Designing an antibody Fv against ribosomal protein eL20

The target is large ribosomal subunit protein eL20 from Methanomethylophilaceae: MKAFRITGTYANPRKRQDFSIEMSGIDEVAVREKALSTLGSKHKLKRREIEIESIVEVPRDQVQSHVVQYEIGE

The starting Fv (chains numbered sequentially and prefixed H: and L:, target residues unprefixed): VH: EVQLQQSGPELVKPGASVKVSCKASGYTSTNPAMYWVKQNHGESLEWIAYINLDTGRTFYNQKFQGKATVTLDKSSSTAFMHLNSLTSEDSAVYYCARQDGNYFFWGQGTLVTVSA VL: QAVVTQESALTTSPGETVTLTCRSSTGSVTILRNMNWVQEKPDHLFSGLIGVTTVRFPGVPARFSGSLTGDKAVLTITGAQTEDEAIYFCALPRSRRLVFGGGTKLTVL

Computed backbone of the complex, before any changes:
């Protein structure tokens, strides 16, 4: 289980919004799907309204989310 | 492992157009963003445009809107930047760049010289 | 929008420790965590050094390190060498944009 940071933008009625979120997963493919589902549910967005720009692995000592720290066993 | 191979140098006259290519090879991640960059004579770097290699969606620096057009051939993993109505101010080195995993990779650069 | 600032020039000597900084005008610690450090040597030779603010590229000497301190991303060269004389840029991919600092010219005398 690894930590990732997913960054991008999504559509908003007034203007496009930035996002930067941390997620745990086994690989980038799994985390991409998890991010799309979470952002879509949280913000009531269709997948085409979400632009993922990068998915990067985060070193354990740089993980900021306490939930992600717990999930990766830190 | 990831390589960005750009097309060779261009020498053109004012008013002409050029097409700079950038072929991505060794692509190993789901990071779809690619950026186009101009290096001015004073060594400063300017971002020109963004393209998503998965969707082909583009986003431009307003300064280059109307000057630059970026397109994608997904089958060859090659992006193209078209520069139109060239003037001497467009003479520069142009780069493509992209993040793959934790690392930011650069193409070798394409020198464009606009001379009467 | 974000503006990234760097020292314009620094001078050091072989064997010394030198630090280069990048600050973002928007100040968010979150955006400073995705800073990239790039070395430019003569003839427009760009080489990545550090990604994700702290991760060294494969093959980059261990004397190069990246960190985050307060409101800035920091590149540290521990034991500078004459071959480290170059221009160092920070680059921040954000909001479909790529934001550059003005570059730091490092001289090693």
């Amino acid at each position: 289980m690894k930590a990732f940071r997913i960054t991008g933008t999504y559509a908003n009625p007034r203007k496009r919004q930035d996002f930067s979120i941390e997620m745990s997963g086994i690989d980038e493919v799994a985390v991409r799907e998890k991010a799309l589902s979470t952002l879509g549910s949280k913000h009531k967005l269709k997948r085409r309204e979400i632009e993922i720009e990068s998915i990067v692995e985060v070193p354990r000592d740089q993980v900021q989310s306490h939930v992600v720290q717990y999930e990766i066993g830190e | 492992e990831v390589q960005l191979q750009q097309s060779g140098p261009e020498l053109v006259k004012p008013g002409a157009s050029v097409k700079v290519s950038c072929k991505a090879s060794g692509y190993t991640s789901t990071n779809p963003a690619m950026y186009w960059v101009k290096q001015n004579h004073g060594e400063s770097l300017e971002w020109i445009a963004y393209i998503n290699l998965d969707t082909g969606r583009t986003f431009y620096n307003q300064k280059f809107q109307g000057k630059a057009t970026v397109t994608l051939d997904k089958s060859s993993s090659t992006a193209f930047m078209h520069l139109n109505s060239l003037t001497s101010e467009d003479s520069a080195v142009y780069y493509c760049a992209r993040q793959d995993g934790n690392y930011f990779f650069w193409g070798q650069g394409t020198l464009v010289t606009v001379s009467a | 929008q974000a503006v990234v600032t760097q020292e314009s020039a620094l001078t050091t000597s072989p064997g010394e420790t030198v630090t280069l900084t990048c600050r973002s005008s928007t100040g968010s610690v979150t955006i400073l965590r995705n800073m990239n450090w790039v070395q430019e040597k003569p003839d427009h030779l760009f080489s990545g050094l550090i990604g994700v603010t702290t991760v060294r590229f494969p093959g980059v000497p261990a004397r190069f390190s990246g960190s985050l301190t307060g409101d800035k991303a920091v590149l540290t060269i521990t034991g500078a060498q004459t071959e480290d004389e170059a221009i160092y840029f920070c680059a921040l991919p954000r909001s479909r944009r790529l934001v550059f600092g003005g570059g730091t010219k490092l001289t090693v005398l």

All structures and binding outcomes here are computed predictions, with no measurements behind them.

1. Problem: H:alanine 33 to proline alters a residue resting against Glu53, and L:asparagine 34 to aspartate one grazing Ser54. Should I expect binding to change? Solution: No, predicted binding stays about level. H:Pro33 keeps its contact and L:Asp34 forms a salt bridge with Arg5, but H:Tyr50 loses Glu51, possibly offsetting that gain.

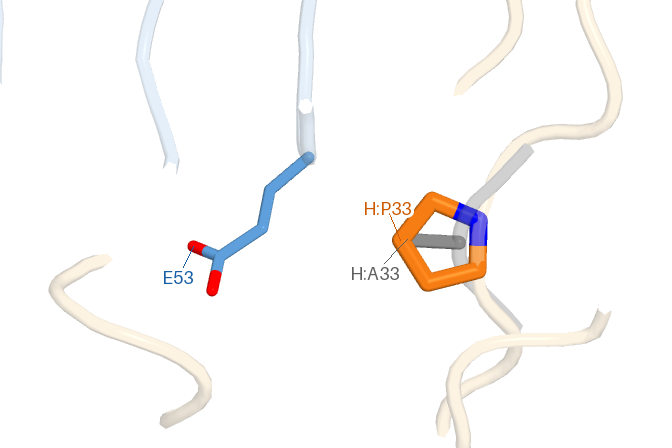
H:alanine 33 to proline beside Glu53, with the old side chain gray, the new orange and the target blue. Dashes in these pictures mark polar contacts in a single prediction; the description keeps to bonds found in a majority of the models.

2. Problem: H:Thr55 brushes Glu51, while H:Arg57 salt-bridges it and hydrogen-bonds to Arg48's backbone. Should I prioritize H:threonine 55 to arginine with H:arginine 57 to tyrosine? Solution: No particular reason; predicted binding is similar. H:Tyr57 only skims Glu51, but H:Arg55 takes over the Arg48 bond, so one arginine may substitute for the other.

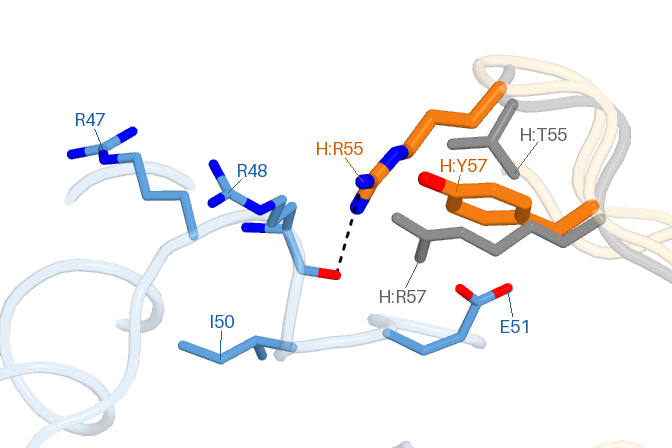
H:threonine 55 to arginine and H:arginine 57 to tyrosine, near Arg48 and Glu51.

3. Problem: H:Asn52 hydrogen-bonds to Glu51, and H:Gln99 grazes Ser54 and Val56. Which way does affinity move with H:asparagine 52 to glutamine and H:glutamine 99 to asparagine? Solution: Sharply downward, in the prediction. No reliable pose emerges, so contacts cannot explain it. Both mutations keep the amide, suggesting that side-chain length matters.

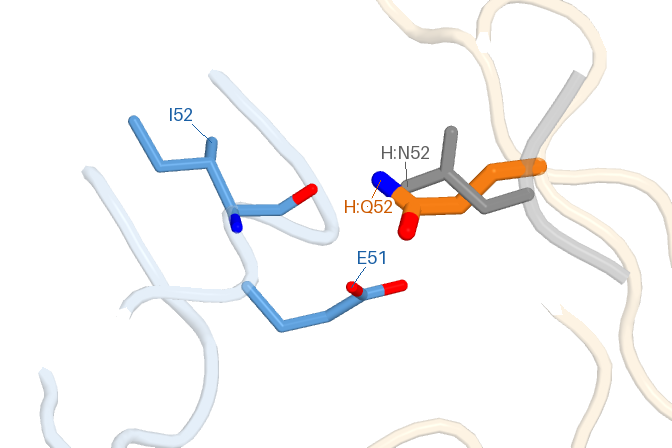
H:asparagine 52 to glutamine, overlaid on the earlier pose near Glu51 and Ile52.

4. Problem: L:Arg33 contacts Arg5 and Gln64; L:Val55 has no steady target partner. Would L:arginine 33 to asparagine with L:valine 55 to leucine destabilise the complex? Solution: No, modelled stability hardly changes. L:Asn33 still lies against Arg5 and L:Leu55 makes no lasting contact, so the Gln64 bond seems dispensable.

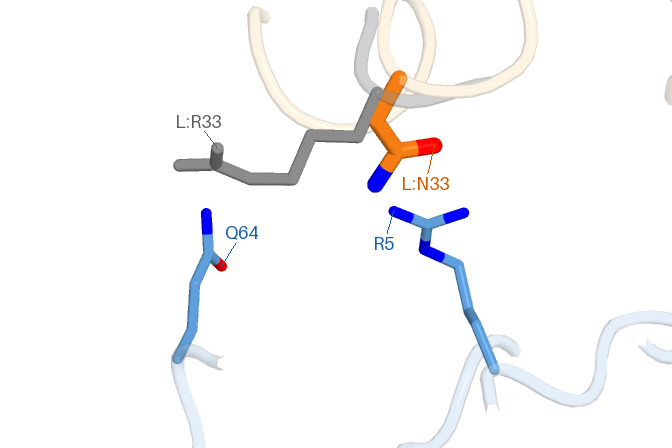
L:arginine 33 to asparagine, with Arg5 and Gln64.

5. Problem: H:Asn31 hydrogen-bonds to Ile55's backbone, and H:Gly101 skims Glu28, Ile55 and Val56. Do H:asparagine 31 to proline and H:glycine 101 to tyrosine leave binding intact? Solution: Yes, by prediction. H:Pro31 lies along residues Ile52 to Ile55 and H:Tyr101 meets Glu28, so packing may compensate for the lost bond.

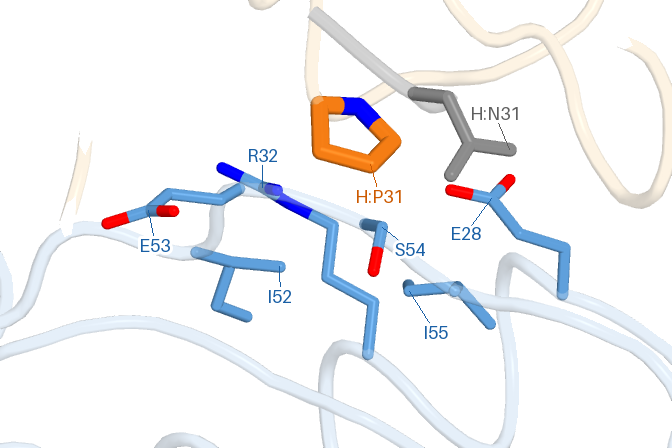
H:asparagine 31 to proline, beside the strand from Ile52 to Ile55.

6. Problem: L:Asn34 grazes Ser54, and L:Thr53 has no steady target contact. Should I prioritize L:asparagine 34 to aspartate with L:threonine 53 to asparagine? Solution: Yes, predicted binding rises, and this variant replaces the starting design as the incumbent. L:Asp34 pairs with Arg5, L:Asn53 brushes Gln62, and the heavy chain gains bonds to Glu28. Charge pairing plausibly helps, although the same bridge brings no net gain in variant 1.

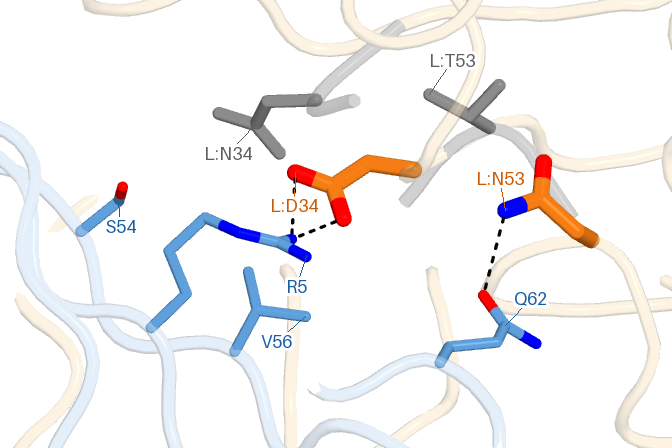
L:asparagine 34 to aspartate and L:threonine 53 to asparagine, with Arg5 and Gln62.

7. Problem: H:Gly101 now shares a backbone hydrogen bond with Glu57, and L:Asp34 bridges to Arg5. Where does affinity go with H:glycine 101 to glutamate and L:aspartate 34 to proline? Solution: Predicted affinity drops steeply. Both interactions disappear, and L:Pro34 merely grazes Val56. Proline cannot pair with arginine, and glutamate may be repelled by Glu28 and Glu57; either could be responsible.

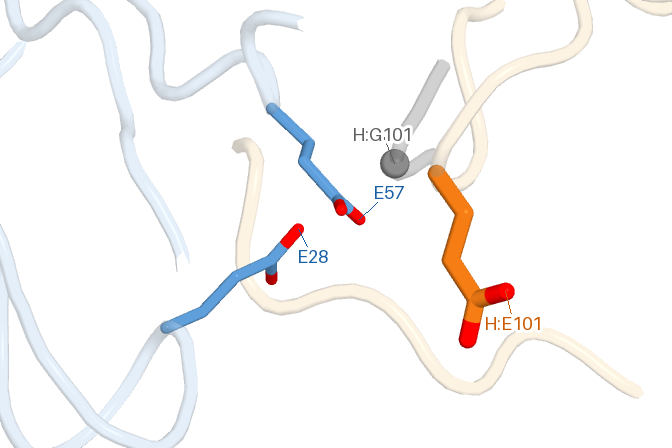
H:glycine 101 to glutamate, with Glu28 and Glu57.

8. Problem: H:Asn31 bonds to Glu28 and Ile55 and rests against Ser54; H:Phe104 makes no lasting target contact. Would H:asparagine 31 to serine with H:phenylalanine 104 to leucine destabilise the complex? Solution: No, it is predicted to be stabilised, and this variant becomes the incumbent. H:Ser31 keeps both bonds, H:Pro32 gains Ser54, and H:Gly101's backbone reaches Glu28. The smaller serine may let its loop settle, though H:Leu104, still without a target partner, could act indirectly.

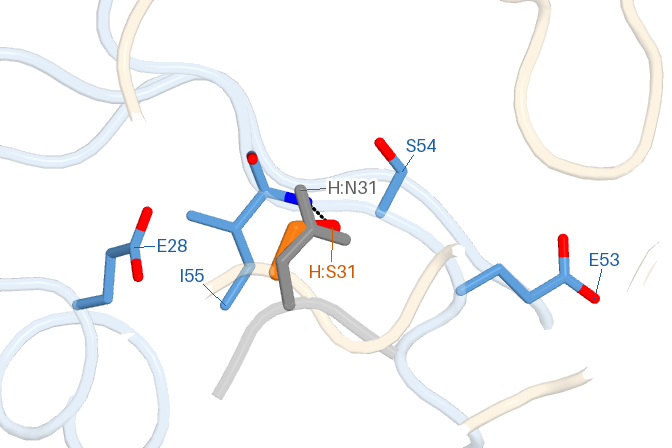
H:asparagine 31 to serine, with Glu28, Ser54 and Ile55.

9. Problem: H:Thr30 bonds to Glu28 through its backbone, and H:Gln99 rests on Val56. Should I expect H:threonine 30 to asparagine and H:glutamine 99 to tyrosine to change binding? Solution: Yes, much for the worse in the model. The pose shifts and both new residues make only glancing contacts. The bulky tyrosine may fit poorly, but its effect is not isolated.

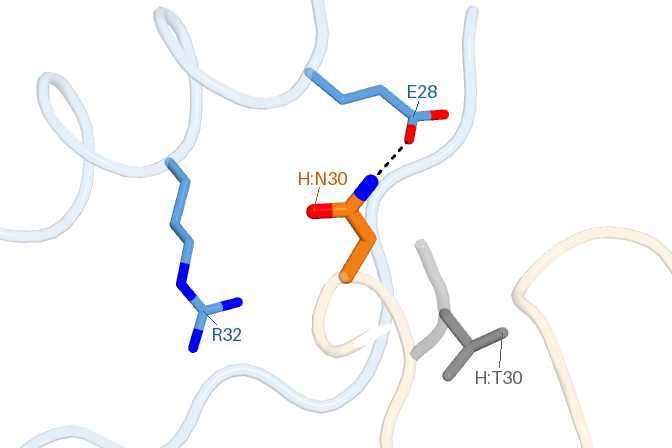
H:threonine 30 to asparagine near Glu28 and Arg32, with the earlier binder overlaid on the new pose.

10. Problem: L:Asn53 brushes Gln62, while L:Phe57 has no steady target partner. Should I prioritize L:asparagine 53 to glutamate with L:phenylalanine 57 to asparagine? Solution: No, predicted binding falls. L:Glu53 salt-bridges Arg5 and contacts Val58, Pro59 and Gln62. However, the binder moves, and losing heavy-chain contacts with target Glu53, Ser54 and Ile55 may outweigh those gains.

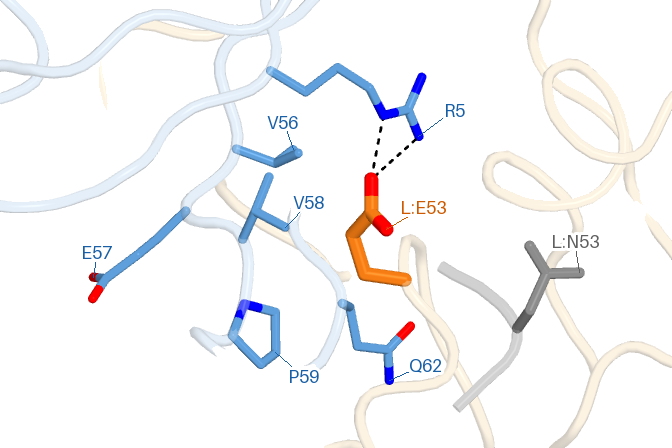
L:asparagine 53 to glutamate near Arg5, Val58 and Pro59, with the earlier binder overlaid on the new pose.

11. Problem: L:Asn53 grazes Gln62, and L:Thr54 hydrogen-bonds to it. Which way does affinity move with L:asparagine 53 to glutamate and L:threonine 54 to serine? Solution: Downward, as computed. L:Ser54 lets go of Gln62, while the new Arg5 bridge, a shifted pose and the same heavy-chain losses recur. This implicates the shared glutamate, which may pull the binder out of position.

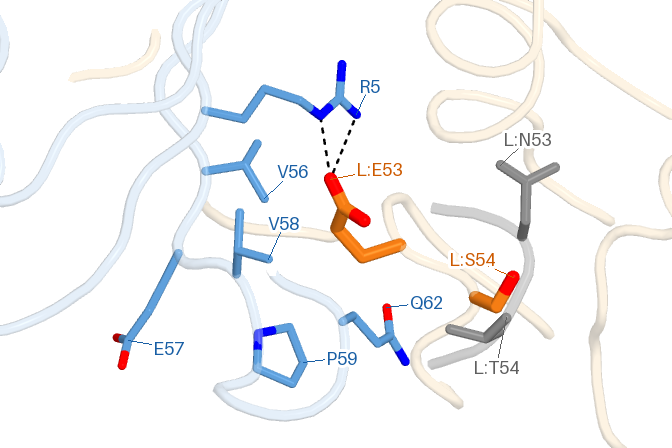
L:asparagine 53 to glutamate and L:threonine 54 to serine near Arg5 and Gln62, with the earlier binder overlaid on the new pose.

12. Problem: H:Phe59 skims Glu53, and L:Ser95 hydrogen-bonds to Thr7 and Glu53. Would H:phenylalanine 59 to histidine with L:serine 95 to tyrosine destabilise the complex? Solution: No, expected stability is about the same. H:His59 remains peripheral, and L:Tyr95 lies against Thr7 and Asp18, perhaps trading hydrogen bonds for comparable packing.

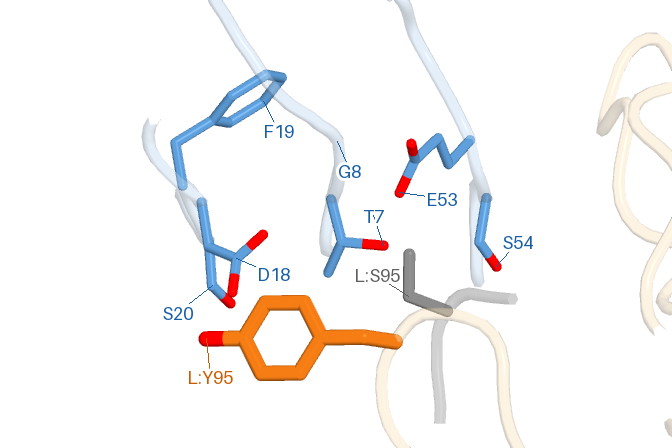
L:serine 95 to tyrosine, with Thr7, Asp18 and Glu53.

13. Problem: H:Ser31 bonds to Glu28 and Ile55, and H:Asn52 to Glu51 and Ile52's backbone. Do H:serine 31 to aspartate and H:asparagine 52 to arginine leave binding intact? Solution: No, predicted binding is far weaker. H:Asp31 puts negative charge beside Glu28, and H:Arg52 touches Glu51 without hydrogen-bonding to it. Repulsion and crowding may both contribute.

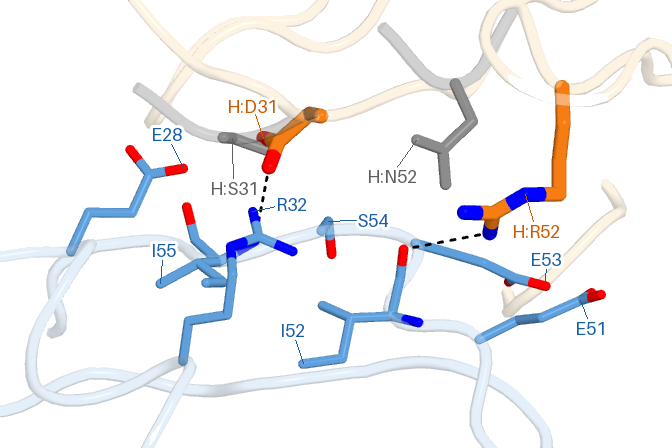
H:serine 31 to aspartate and H:asparagine 52 to arginine, with Glu28, Glu51 and Ile55.

14. Problem: H:Asn52 bonds to Glu51 and Ile52, and L:Ser95 to Thr7 and Glu53. Should I prioritize H:asparagine 52 to arginine with L:serine 95 to asparagine? Solution: No, predicted binding falls sharply. L:Asn95 swaps its bonds for contact with Asp18, H:Arg52 again lacks the Glu51 bond, and H:Ser31 loses Ile55. Every variant lengthening H:Asn52 fares badly, suggesting a tight site, though each carries a second mutation.

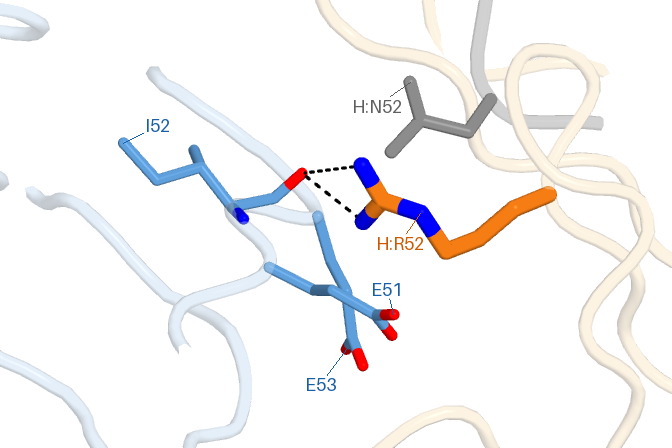
H:asparagine 52 to arginine, with Glu51, Ile52 and Glu53.

15. Problem: L:Asp34 pairs with Arg5 and rests on Val56, while L:Val55 grazes Pro59. Where does affinity go with L:aspartate 34 to asparagine and L:valine 55 to leucine? Solution: Far downward, in the prediction. L:Leu55 settles against Pro59, but neutral L:Asn34 loses the salt bridge. Because variant 4 tolerates the leucine, the missing charge is the likelier cause.

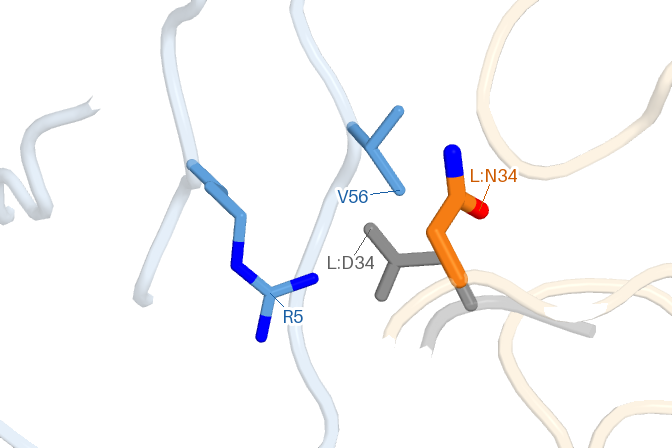
L:aspartate 34 to asparagine, with Arg5 and Val56.

The best design is variant 8, which carries H:Ser31, H:Leu104, L:Asp34 and L:Asn53. It is predicted to bind far better than the start, with moderate confidence in its interface.

Its sequence: VH: EVQLQQSGPELVKPGASVKVSCKASGYTSTSPAMYWVKQNHGESLEWIAYINLDTGRTFYNQKFQGKATVTLDKSSSTAFMHLNSLTSEDSAVYYCARQDGNYLFWGQGTLVTVSA VL: QAVVTQESALTTSPGETVTLTCRSSTGSVTILRDMNWVQEKPDHLFSGLIGVNTVRFPGVPARFSGSLTGDKAVLTITGAQTEDEAIYFCALPRSRRLVFGGGTKLTVL

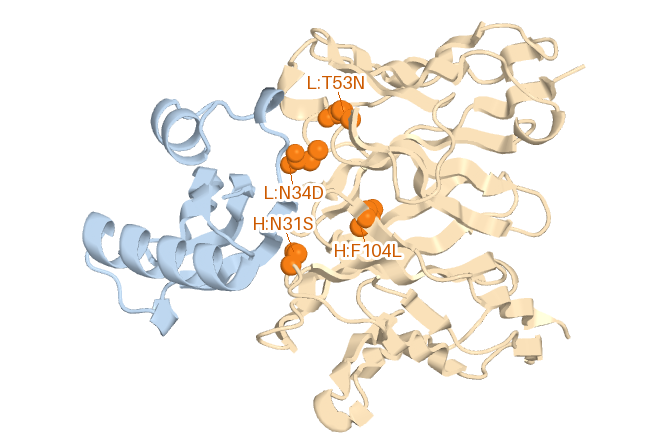
The final complex, with the target pale blue, the binder pale orange and the mutated side chains as orange spheres.

The predictions favor a binder that follows the target strand from Glu51 to Glu57 and pairs with the charges around it. That means aspartates at L:34 for Arg5 and H:54 for Arg32, and arginines at H:57 for Glu51 and L:96 for Asp18 and Glu53, though the H:57 arginine can move to H:55.

Along the strand, they favor compact residues that hydrogen-bond to the target's backbone: H:Ser31, H:Asn52, H:Gly101 and H:Asn102. H:Pro32, H:Tyr50 and H:Gln99 supply packing, and L:Thr54 bonds to Gln62.

Since mutations come in pairs, individual preferences remain inferences. The predictions argue against removing the charge at L:34, lengthening H:52, resizing H:99, placing acids near Glu28 at H:31 or H:101, and adding glutamate at L:53, where an extra salt bridge comes with a displaced pose.